# A minibinder on the helical face of a phage XkdN-like protein

An aspartate sits in the middle of this site, on a helix of the phage XkdN-like protein from Peptostreptococcus. A three-helix minibinder of 75 residues lays its second helix across that acid, with its first and third helices on either side. All structures and binding outcomes here are computed, and none has been measured.

Target sequence: MSLIDNLMKIDAGLVKKNEGTLKMKLKRIGQVMEFKCVEVDSERATQLDEDALNMSMSGSIEVSTFDTKIKMILLGCKDLRDEGLQTHFGCQTPKDLIKKLMTKEEIGKLADFISELGGLAENTEDELEEIKN

Starting binder: SKEMKEKLNKILEVEDELIEVAEKTGKYDRIQAFILTRLFMRLYRRYKKYGKTEEDKEDLEIIKESIRKLLKLLD

Predicted starting complex, target first:
């Protein structure tokens, strides 16, 4: 039986990215919000890593880390890309929306959650076991 | 290769800064630690595929040690 034949038997709904929901009280709003998140795909995660390295080498590590967190959130939490929310809160960009709604600590927690959904990306258990030993 | 070595030196420099901050403050940026781990893993694969010299093998061991260190930090 060919690879095509075998794959055609798979329910398309069974092919999923890692996802999760983070519940976090936003200090500036005073309410618990639910952030539905998905892992960042491998290609985009790789590009973020390379961009962060290059920015760290040419500038401030703090600035590079913050920009990376924002990009991670926007890739992993599509609700925060909503243009209606930007308009409602008087923001011109999704970055401005995130900065308006969330403290630096809260941004870090959400970015950490999304990063952990993707894990070490492109890693196999065999490679990790080889490295640990 | 010269390109692989340059990449390794860049990643090592950023790792040194992360470790120094962690040792001095007891705190570290988890996103940065994840990024470094992924960068080292990708470089590890390049060294395994293309690394032939004794220097390349020594670099490979440095990469493995860095990954172990970062994984322990993230644990």
């Amino acid at each position: 039986m060919s690879l095509i034949d075998n794959l055609m038997k798979i329910d398309a709904g069974l092919v999923k990215k890692n996802e999760g929901t983070l519940k976090m009280k936003l200090k500036r709003i005073g309410q618990v919000m639910e952030f539905k998140c998905v892992e960042v795909d491998s290609e985009r995660a790789t590009q973020l890593d390379e961009d962060a390295l290059n920015m760290s080498m040419s500038g401030s590590i703090e600035v590079s880390t913050f920009d990376t967190k924002i990009k991670m959130i926007l890739l992993g939490c599509k609700d925060l890309r909503d243009e209606g929310l930007q308009t409602h809160f008087g923001c011109q960009t999704p970055k401005d929306l995130i900065k308006k709604l969330m403290t630096k600590e809260e941004i870090g927690k959400l970015a950490d959650f999304i990063s952990e959904l993707g894990g070490l990306a492109e890693n196999t258990e065999d490679e990790l076991e080889e490295i640990k030993n | 290769s010269k390109e692989m070595k340059e990449k390794l030196n860049k990643i090592l420099e950023v790792e040194d800064e992360l470790i120094e901050v962690a040792e001095k403050t007891g705190k570290y940026d988890r996103i940065q630690a994840f990024i470094l781990t992924r960068l080292f893993m990708r470089l590890y694969r390049r060294y395994k595929k293309y690394g032939k010299t004794e220097e390349d093998k020594e670099d490979l061991e440095i990469i493995k040690e860095s990954i172990r260190k970062l994984l322990k930090l993230l644990d």

Each mutant is built on the best design so far, called the reference, and compared with it. Mutated residues always belong to the binder, and the residues they touch belong to the target.

## The front of helix 2, and helix 1

Mutant 1 changes isoleucine 31 to phenylalanine and phenylalanine 34 to arginine. Ile31 rests against Lys69, Ala111 and Asp112, and Phe34 against Glu116 and Leu120. Is the pair deleterious to predicted binding?

Prediction: No, it is strongly advantageous, and this mutant becomes the reference. Phe31 also reaches Thr68, Met72 and Ser115, while Arg34 forms salt bridges with Asp112 and Glu116. The ring probably fills the space between target helices better, and the arginine suits an acidic patch, but their shares cannot be separated.

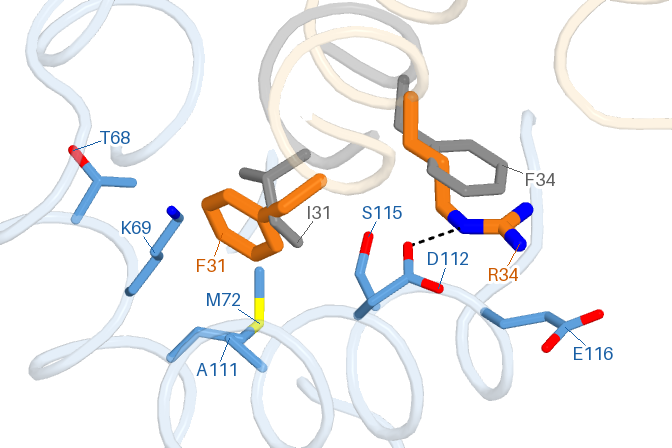
Isoleucine 31 to phenylalanine and phenylalanine 34 to arginine near target Met72, Asp112 and Glu116, with old side chains gray, new ones orange and target residues blue. These views use one predicted model apiece and draw its polar contacts as dashes; the text counts only contacts that most of the models share.

Mutant 2 changes lysine 7 to histidine and glutamate 65 to lysine. Lys7 pairs with Glu50 and leans on Leu53; Glu65 has no lasting partner on the target. What is the effect on predicted affinity?

Prediction: Affinity increases, and both mutations enter the reference. His7 makes a hydrogen bond to Glu50 in place of the salt bridge, and Lys65 stays clear of the target. These contacts do not obviously explain the gain.

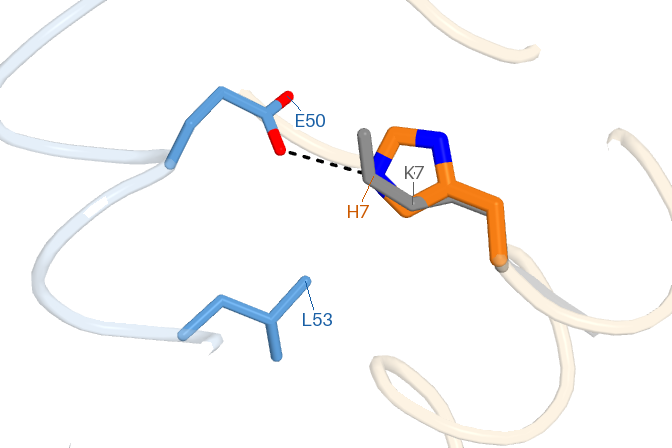
Lysine 7 to histidine, with target Glu50 and Leu53.

Mutant 3 changes glutamate 17 to methionine and lysine 69 to isoleucine. Glu17 lies against Ile61, while the binder's Lys69 makes no steady target contact. Is binding predicted to drop?

Prediction: Yes, it drops, so the reference stands. Met17 still meets Ile61, and Ile69 finds no partner. The cost may lie within the binder, since a β-branched residue is less suited to a helix than lysine.

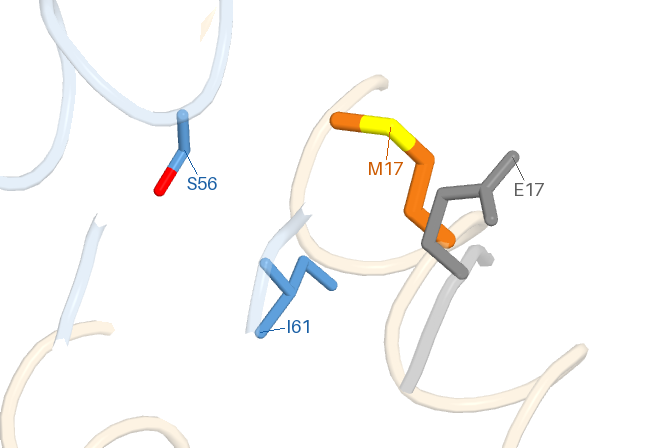
Glutamate 17 to methionine, with target Ser56 and Ile61.

## Along helix 2 and its flanks

Mutant 4 changes isoleucine 35 to valine and arginine 45 to glycine. Ile35 sits against the central aspartate, Asp49, and Arg45 forms a salt bridge with Glu127. Are these mutations deleterious to predicted binding?

Prediction: Yes, and they are dropped. Val35 still touches Asp49, but Gly45 only grazes Asn123 and Glu127. Losing the salt bridge and placing a flexible glycine in a helix are both plausible costs, though the smaller valine may contribute.

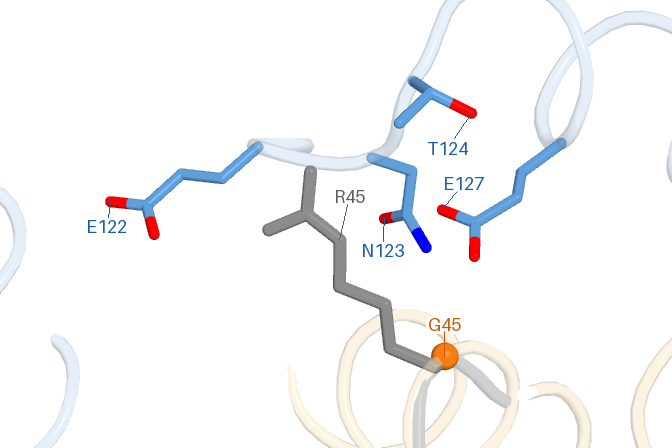
Arginine 45 to glycine, with target Glu122, Asn123 and Glu127.

Mutant 5 changes glutamate 17 to methionine and leucine 43 to alanine. Glu17 touches Ile61, and Leu43 has no regular contact with the target. How does predicted affinity respond?

Prediction: There is no discernible effect, and the reference is kept. Met17 preserves the Ile61 contact, and Ala43 stays out of the interface. Methionine seems tolerated here, which points to Ile69 as the likelier burden in mutant 3.

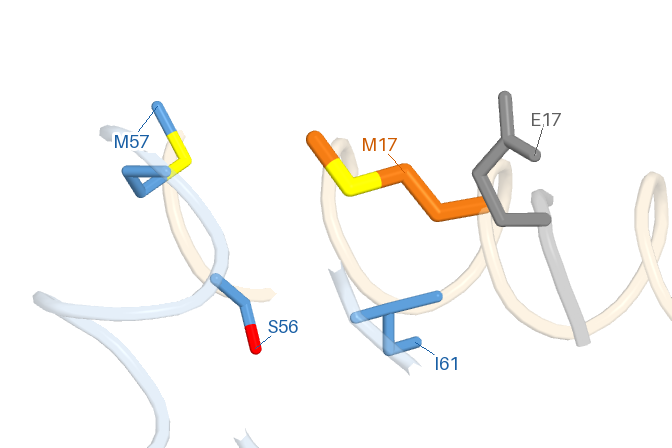
Glutamate 17 to methionine, with target Ser56, Met57 and Ile61.

Mutant 6 changes isoleucine 35 to leucine and glutamate 61 to lysine. Ile35 contacts Asp49, while Glu61 has no stable target partner. With both in place, is binding predicted to drop?

Prediction: Yes, it falls, and neither mutation is kept. Leu35 still meets Asp49, and Lys61 gains no partner. Elsewhere, binder His7 loses its hydrogen bond to Glu50 and binder Glu17 leaves Ile61. Leucine's different branching may alter how the helices sit.

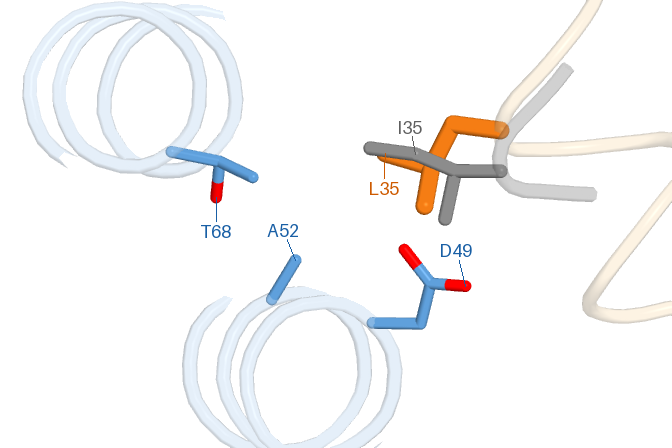
Isoleucine 35 to leucine, with target Asp49, Ala52 and Thr68.

Mutant 7 changes isoleucine 35 to leucine and lysine 69 to isoleucine. Of the two original residues, only Ile35 steadily touches the target, at Asp49. Is this combination deleterious to predicted binding?

Prediction: Yes, severely, and the reference stays. Leu35 adds a contact with Ala52 and Ile69 makes none, while the bond from binder His7 to Glu50 again disappears. Each mutation has already appeared in a poorer mutant, so their costs may add.

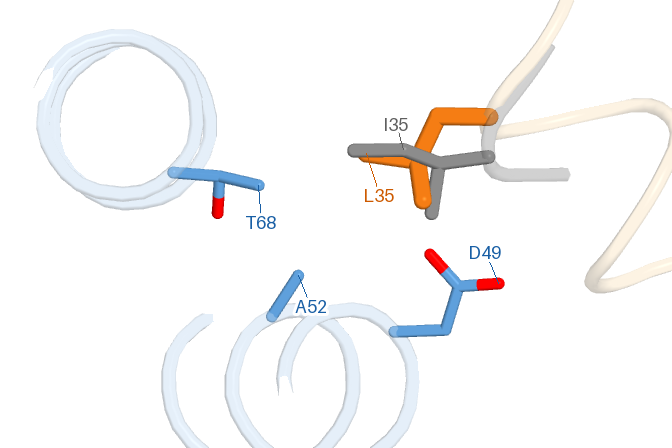
Isoleucine 35 to leucine, beside target Asp49 and Ala52.

Mutant 8 changes phenylalanine 31 to threonine and arginine 45 to glutamate. Phe31 nestles among Thr68, Lys69, Met72, Ala111 and Ser115, and Arg45 pairs with Glu127. What happens to predicted affinity?

Prediction: Affinity decreases sharply, and the mutant is set aside. Thr31 touches Thr65 and Lys69 and hydrogen-bonds to Asp112, but no longer reaches Met72 or Ala111. Glu45 bonds to Asn123, yet brings its negative charge close to Glu127. The new hydrogen bonds apparently cannot offset an underfilled pocket and charge repulsion.

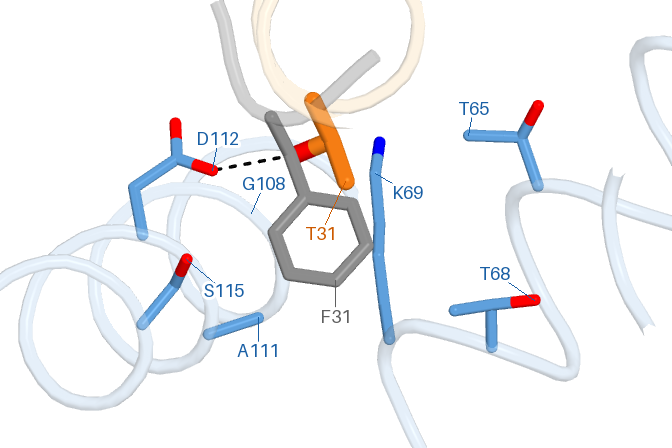
Phenylalanine 31 to threonine, with target Thr65, Lys69, Ala111 and Asp112.

## The outer edges of the interface

Mutant 9 changes valine 14 to glycine and lysine 64 to glutamate. Val14 packs against Leu53 and Ile61, and Lys64 against Ile131. Is binding predicted to drop?

Prediction: Yes, steeply, so the reference remains. The binder shifts on the target, and Gly14 barely reaches Ile61. Glu64 gains a salt bridge with Lys132 but lies near Glu129. Lost hydrophobic packing, a looser helix and repulsion between acids could all contribute.

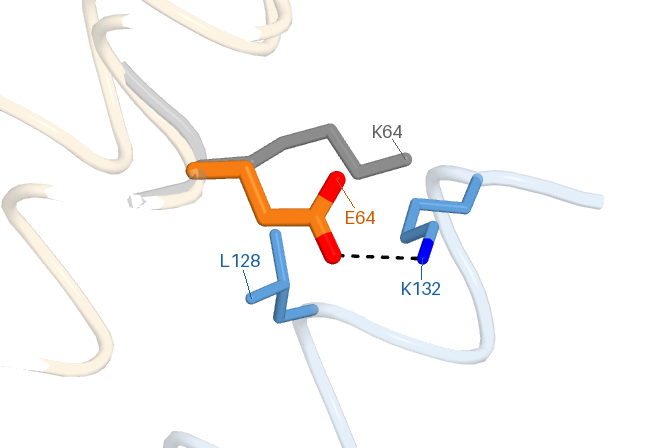
Lysine 64 to glutamate near target Leu128 and Lys132, with the old binder laid onto the new pose.

Mutant 10 changes lysine 10 to glutamine and lysine 48 to arginine. Lys10 lies along Leu53 and Met57, and Lys48 forms a salt bridge with Glu130. Are the mutations deleterious to predicted binding?

Prediction: No, they are neutral, and the reference is unchanged. Gln10 touches the same residues, and Arg48 keeps the salt bridge. Position 10 probably has little use for its charge, while either base can serve at 48.

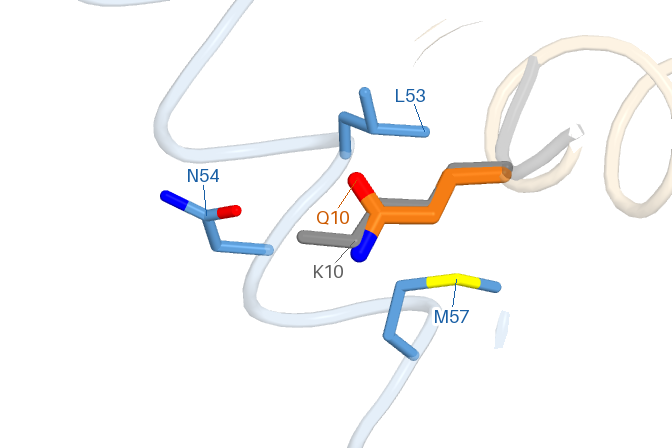
Lysine 10 to glutamine, with target Leu53, Asn54 and Met57.

Mutant 11 changes glutamate 17 to methionine and leucine 18 to phenylalanine. Glu17 rests on Ile61, and Leu18 has no persistent target contact. What is the effect on predicted affinity?

Prediction: Affinity increases, making this the new reference. Met17 packs against Ile61, which Phe18 only brushes. Binder Val14 now also meets Ser56 and Met57, and binder Gln32 reaches Ile61. Since Met17 brought no gain in earlier pairings, Phe18 may help by settling its neighbors onto this hydrophobic patch, alone or together with the methionine.

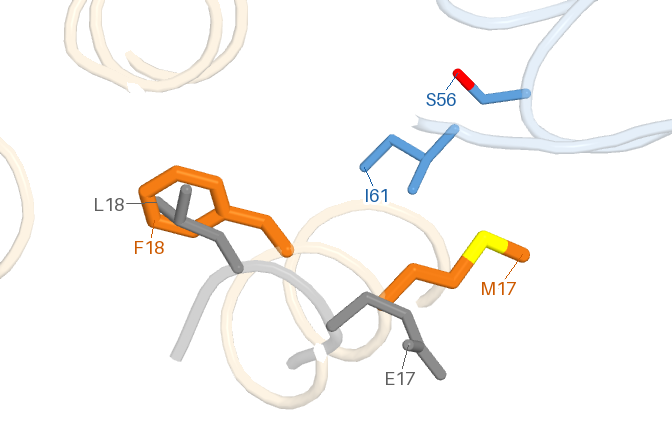
Glutamate 17 to methionine and leucine 18 to phenylalanine, with target Ser56 and Ile61.

## The center of the site and its polar rim

Mutant 12 changes phenylalanine 31 to leucine and isoleucine 35 to leucine. Phe31 occupies the pocket by Met72 and Ala111, and Ile35 touches Asp49. Given these mutations, is binding predicted to drop?

Prediction: Yes, greatly, and both are discarded. The binder's placement is too uncertain for new contacts to be assigned. Shape may matter here as much as hydrophobicity, although Leu31 cannot be judged separately from Leu35.

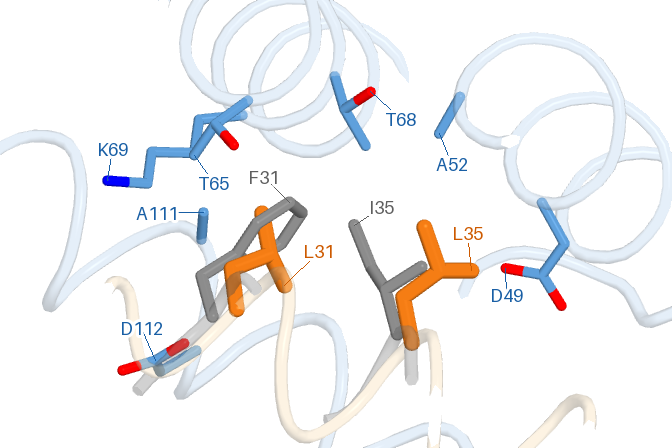
Phenylalanine 31 to leucine and isoleucine 35 to leucine, with target Asp49, Thr68, Lys69 and Ala111.

Mutant 13 changes arginine 38 to tyrosine and arginine 68 to tyrosine. Arg38 pairs with Asp49, hydrogen-bonds to Ser115 and touches Leu120. Arg68 lies against Ile131 and bonds to its backbone. Is the pair deleterious to predicted binding?

Prediction: Yes, strongly, and the reference holds. Tyr38 packs against Asp49, Gly119 and Leu120 and bonds to the Gly119 backbone, but cannot form a salt bridge. Tyr68 trades Ile131 for Lys132. Removing positive charge from so acidic a surface is a likely cause, with neither position singled out.

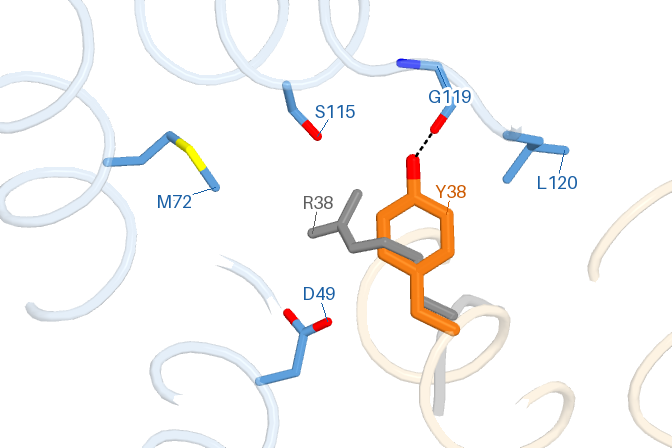
Arginine 38 to tyrosine, with target Asp49, Ser115, Gly119 and Leu120.

Mutant 14 changes arginine 30 to lysine and arginine 42 to asparagine. Arg30 pairs with Asp112, while Arg42 pairs with Asp49 and hydrogen-bonds to Thr46. How does predicted affinity respond?

Prediction: No effect is discernible, and the reference is retained. Lys30 hardly reaches Asp112, and Asn42 only skims Thr46. These salt bridges seem dispensable, perhaps because binder Arg38 still attends Asp49 and water competes for exposed charges.

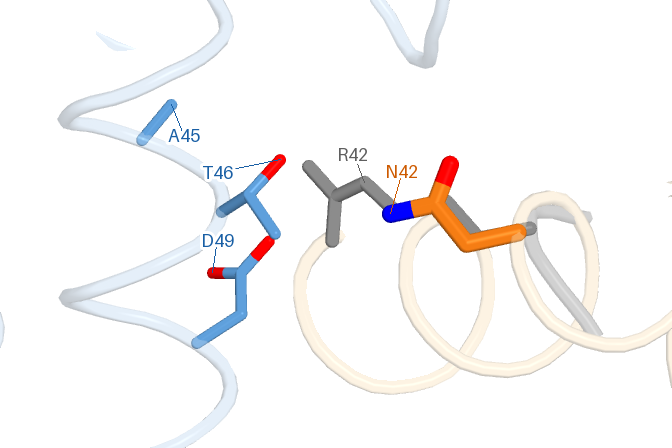
Arginine 42 to asparagine, with target Ala45, Thr46 and Asp49.

Mutant 15 changes histidine 7 to lysine and isoleucine 11 to phenylalanine. His7 hydrogen-bonds to Glu50, and Ile11 rests on Leu53. Is binding predicted to drop?

Prediction: Yes, it declines, and neither mutation is carried forward. Lys7 scarcely touches Glu50. Phe11 stays on Leu53, but binder Lys10 loses Leu53 and binder Val14 loses Ile61. The ring may crowd its neighbors, and giving up histidine may also cost something, consistent with mutant 2.

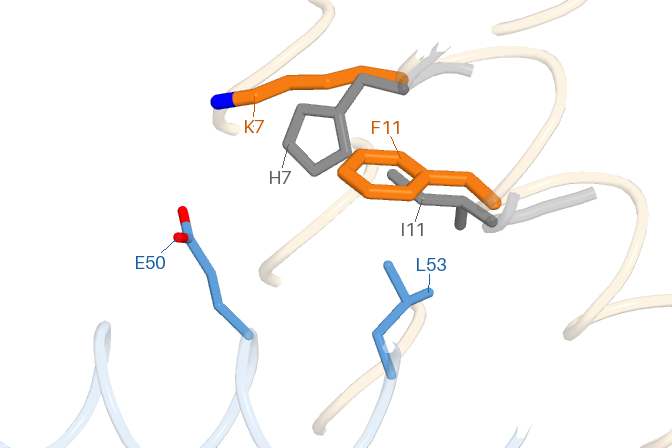
Histidine 7 to lysine and isoleucine 11 to phenylalanine, with target Glu50 and Leu53.

Mutant 16 changes lysine 10 to alanine and arginine 34 to glutamine. Lys10 touches Leu53 and Met57, and Arg34 forms salt bridges with Asp112 and Glu116. Are these mutations deleterious to predicted binding?

Prediction: No, they are neutral, so the reference stays. Ala10 keeps both contacts. Gln34 hydrogen-bonds to Ser115 and Glu116 and touches Leu120, while binder Arg30 switches its salt bridge from Asp112 to Glu116. A neutral polar side chain therefore appears sufficient at 34.

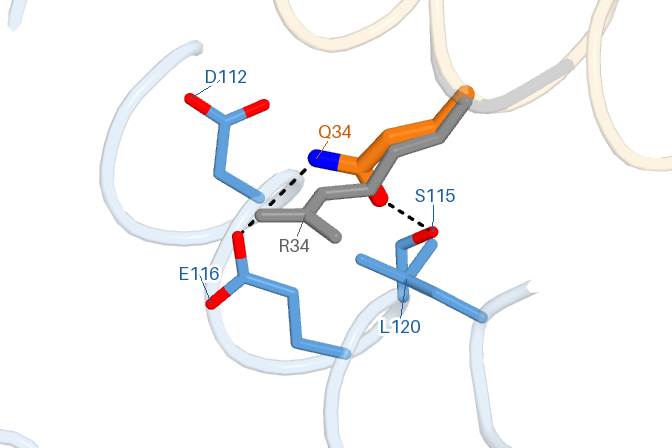
Arginine 34 to glutamine, with target Asp112, Ser115, Glu116 and Leu120.

## What the target wants

The best design is mutant 11, which carries His7, Met17, Phe18, Phe31, Arg34 and Lys65. It is predicted to bind far better than the starting binder, with a confidently modelled interface.

Final binder: SKEMKEHLNKILEVEDMFIEVAEKTGKYDRFQARILTRLFMRLYRRYKKYGKTEEDKEDLEIIKKSIRKLLKLLD

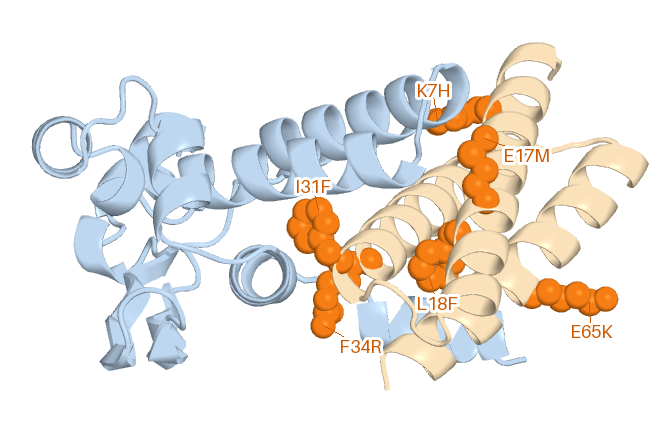
The final complex, with the target pale blue, the binder pale orange and the side chains that differ from the start as orange spheres.

Because the mutations come in pairs, preferences at single positions are inferences. At the center, the predictions favor phenylalanine at binder position 31, in the target's pocket by Met72 and Ala111, and isoleucine at 35 beside Asp49. On helix 1 they favor hydrophobic side chains over the target's Leu53, Met57 and Ile61: compact Ile11 and Val14, with Met17 and Phe18 together. His7 suits the neighboring target Glu50.

Along the acidic face, the predictions favor keeping binder Arg38 at Asp49, Arg45 at Glu127 and a base at 48 for Glu130, with Lys64 and Arg68 against the target's Ile131. Binder position 34 accepts arginine or glutamine, and positions 10, 30 and 42 tolerate the replacements tried.

The predictions disfavor a smaller residue at binder position 31, leucine or valine at 35, a bulky ring at 11, glycine at 14 or 45, and new acids facing the target's glutamates. They also disfavor isoleucine at binder position 69, even though it makes no steady contact with the target.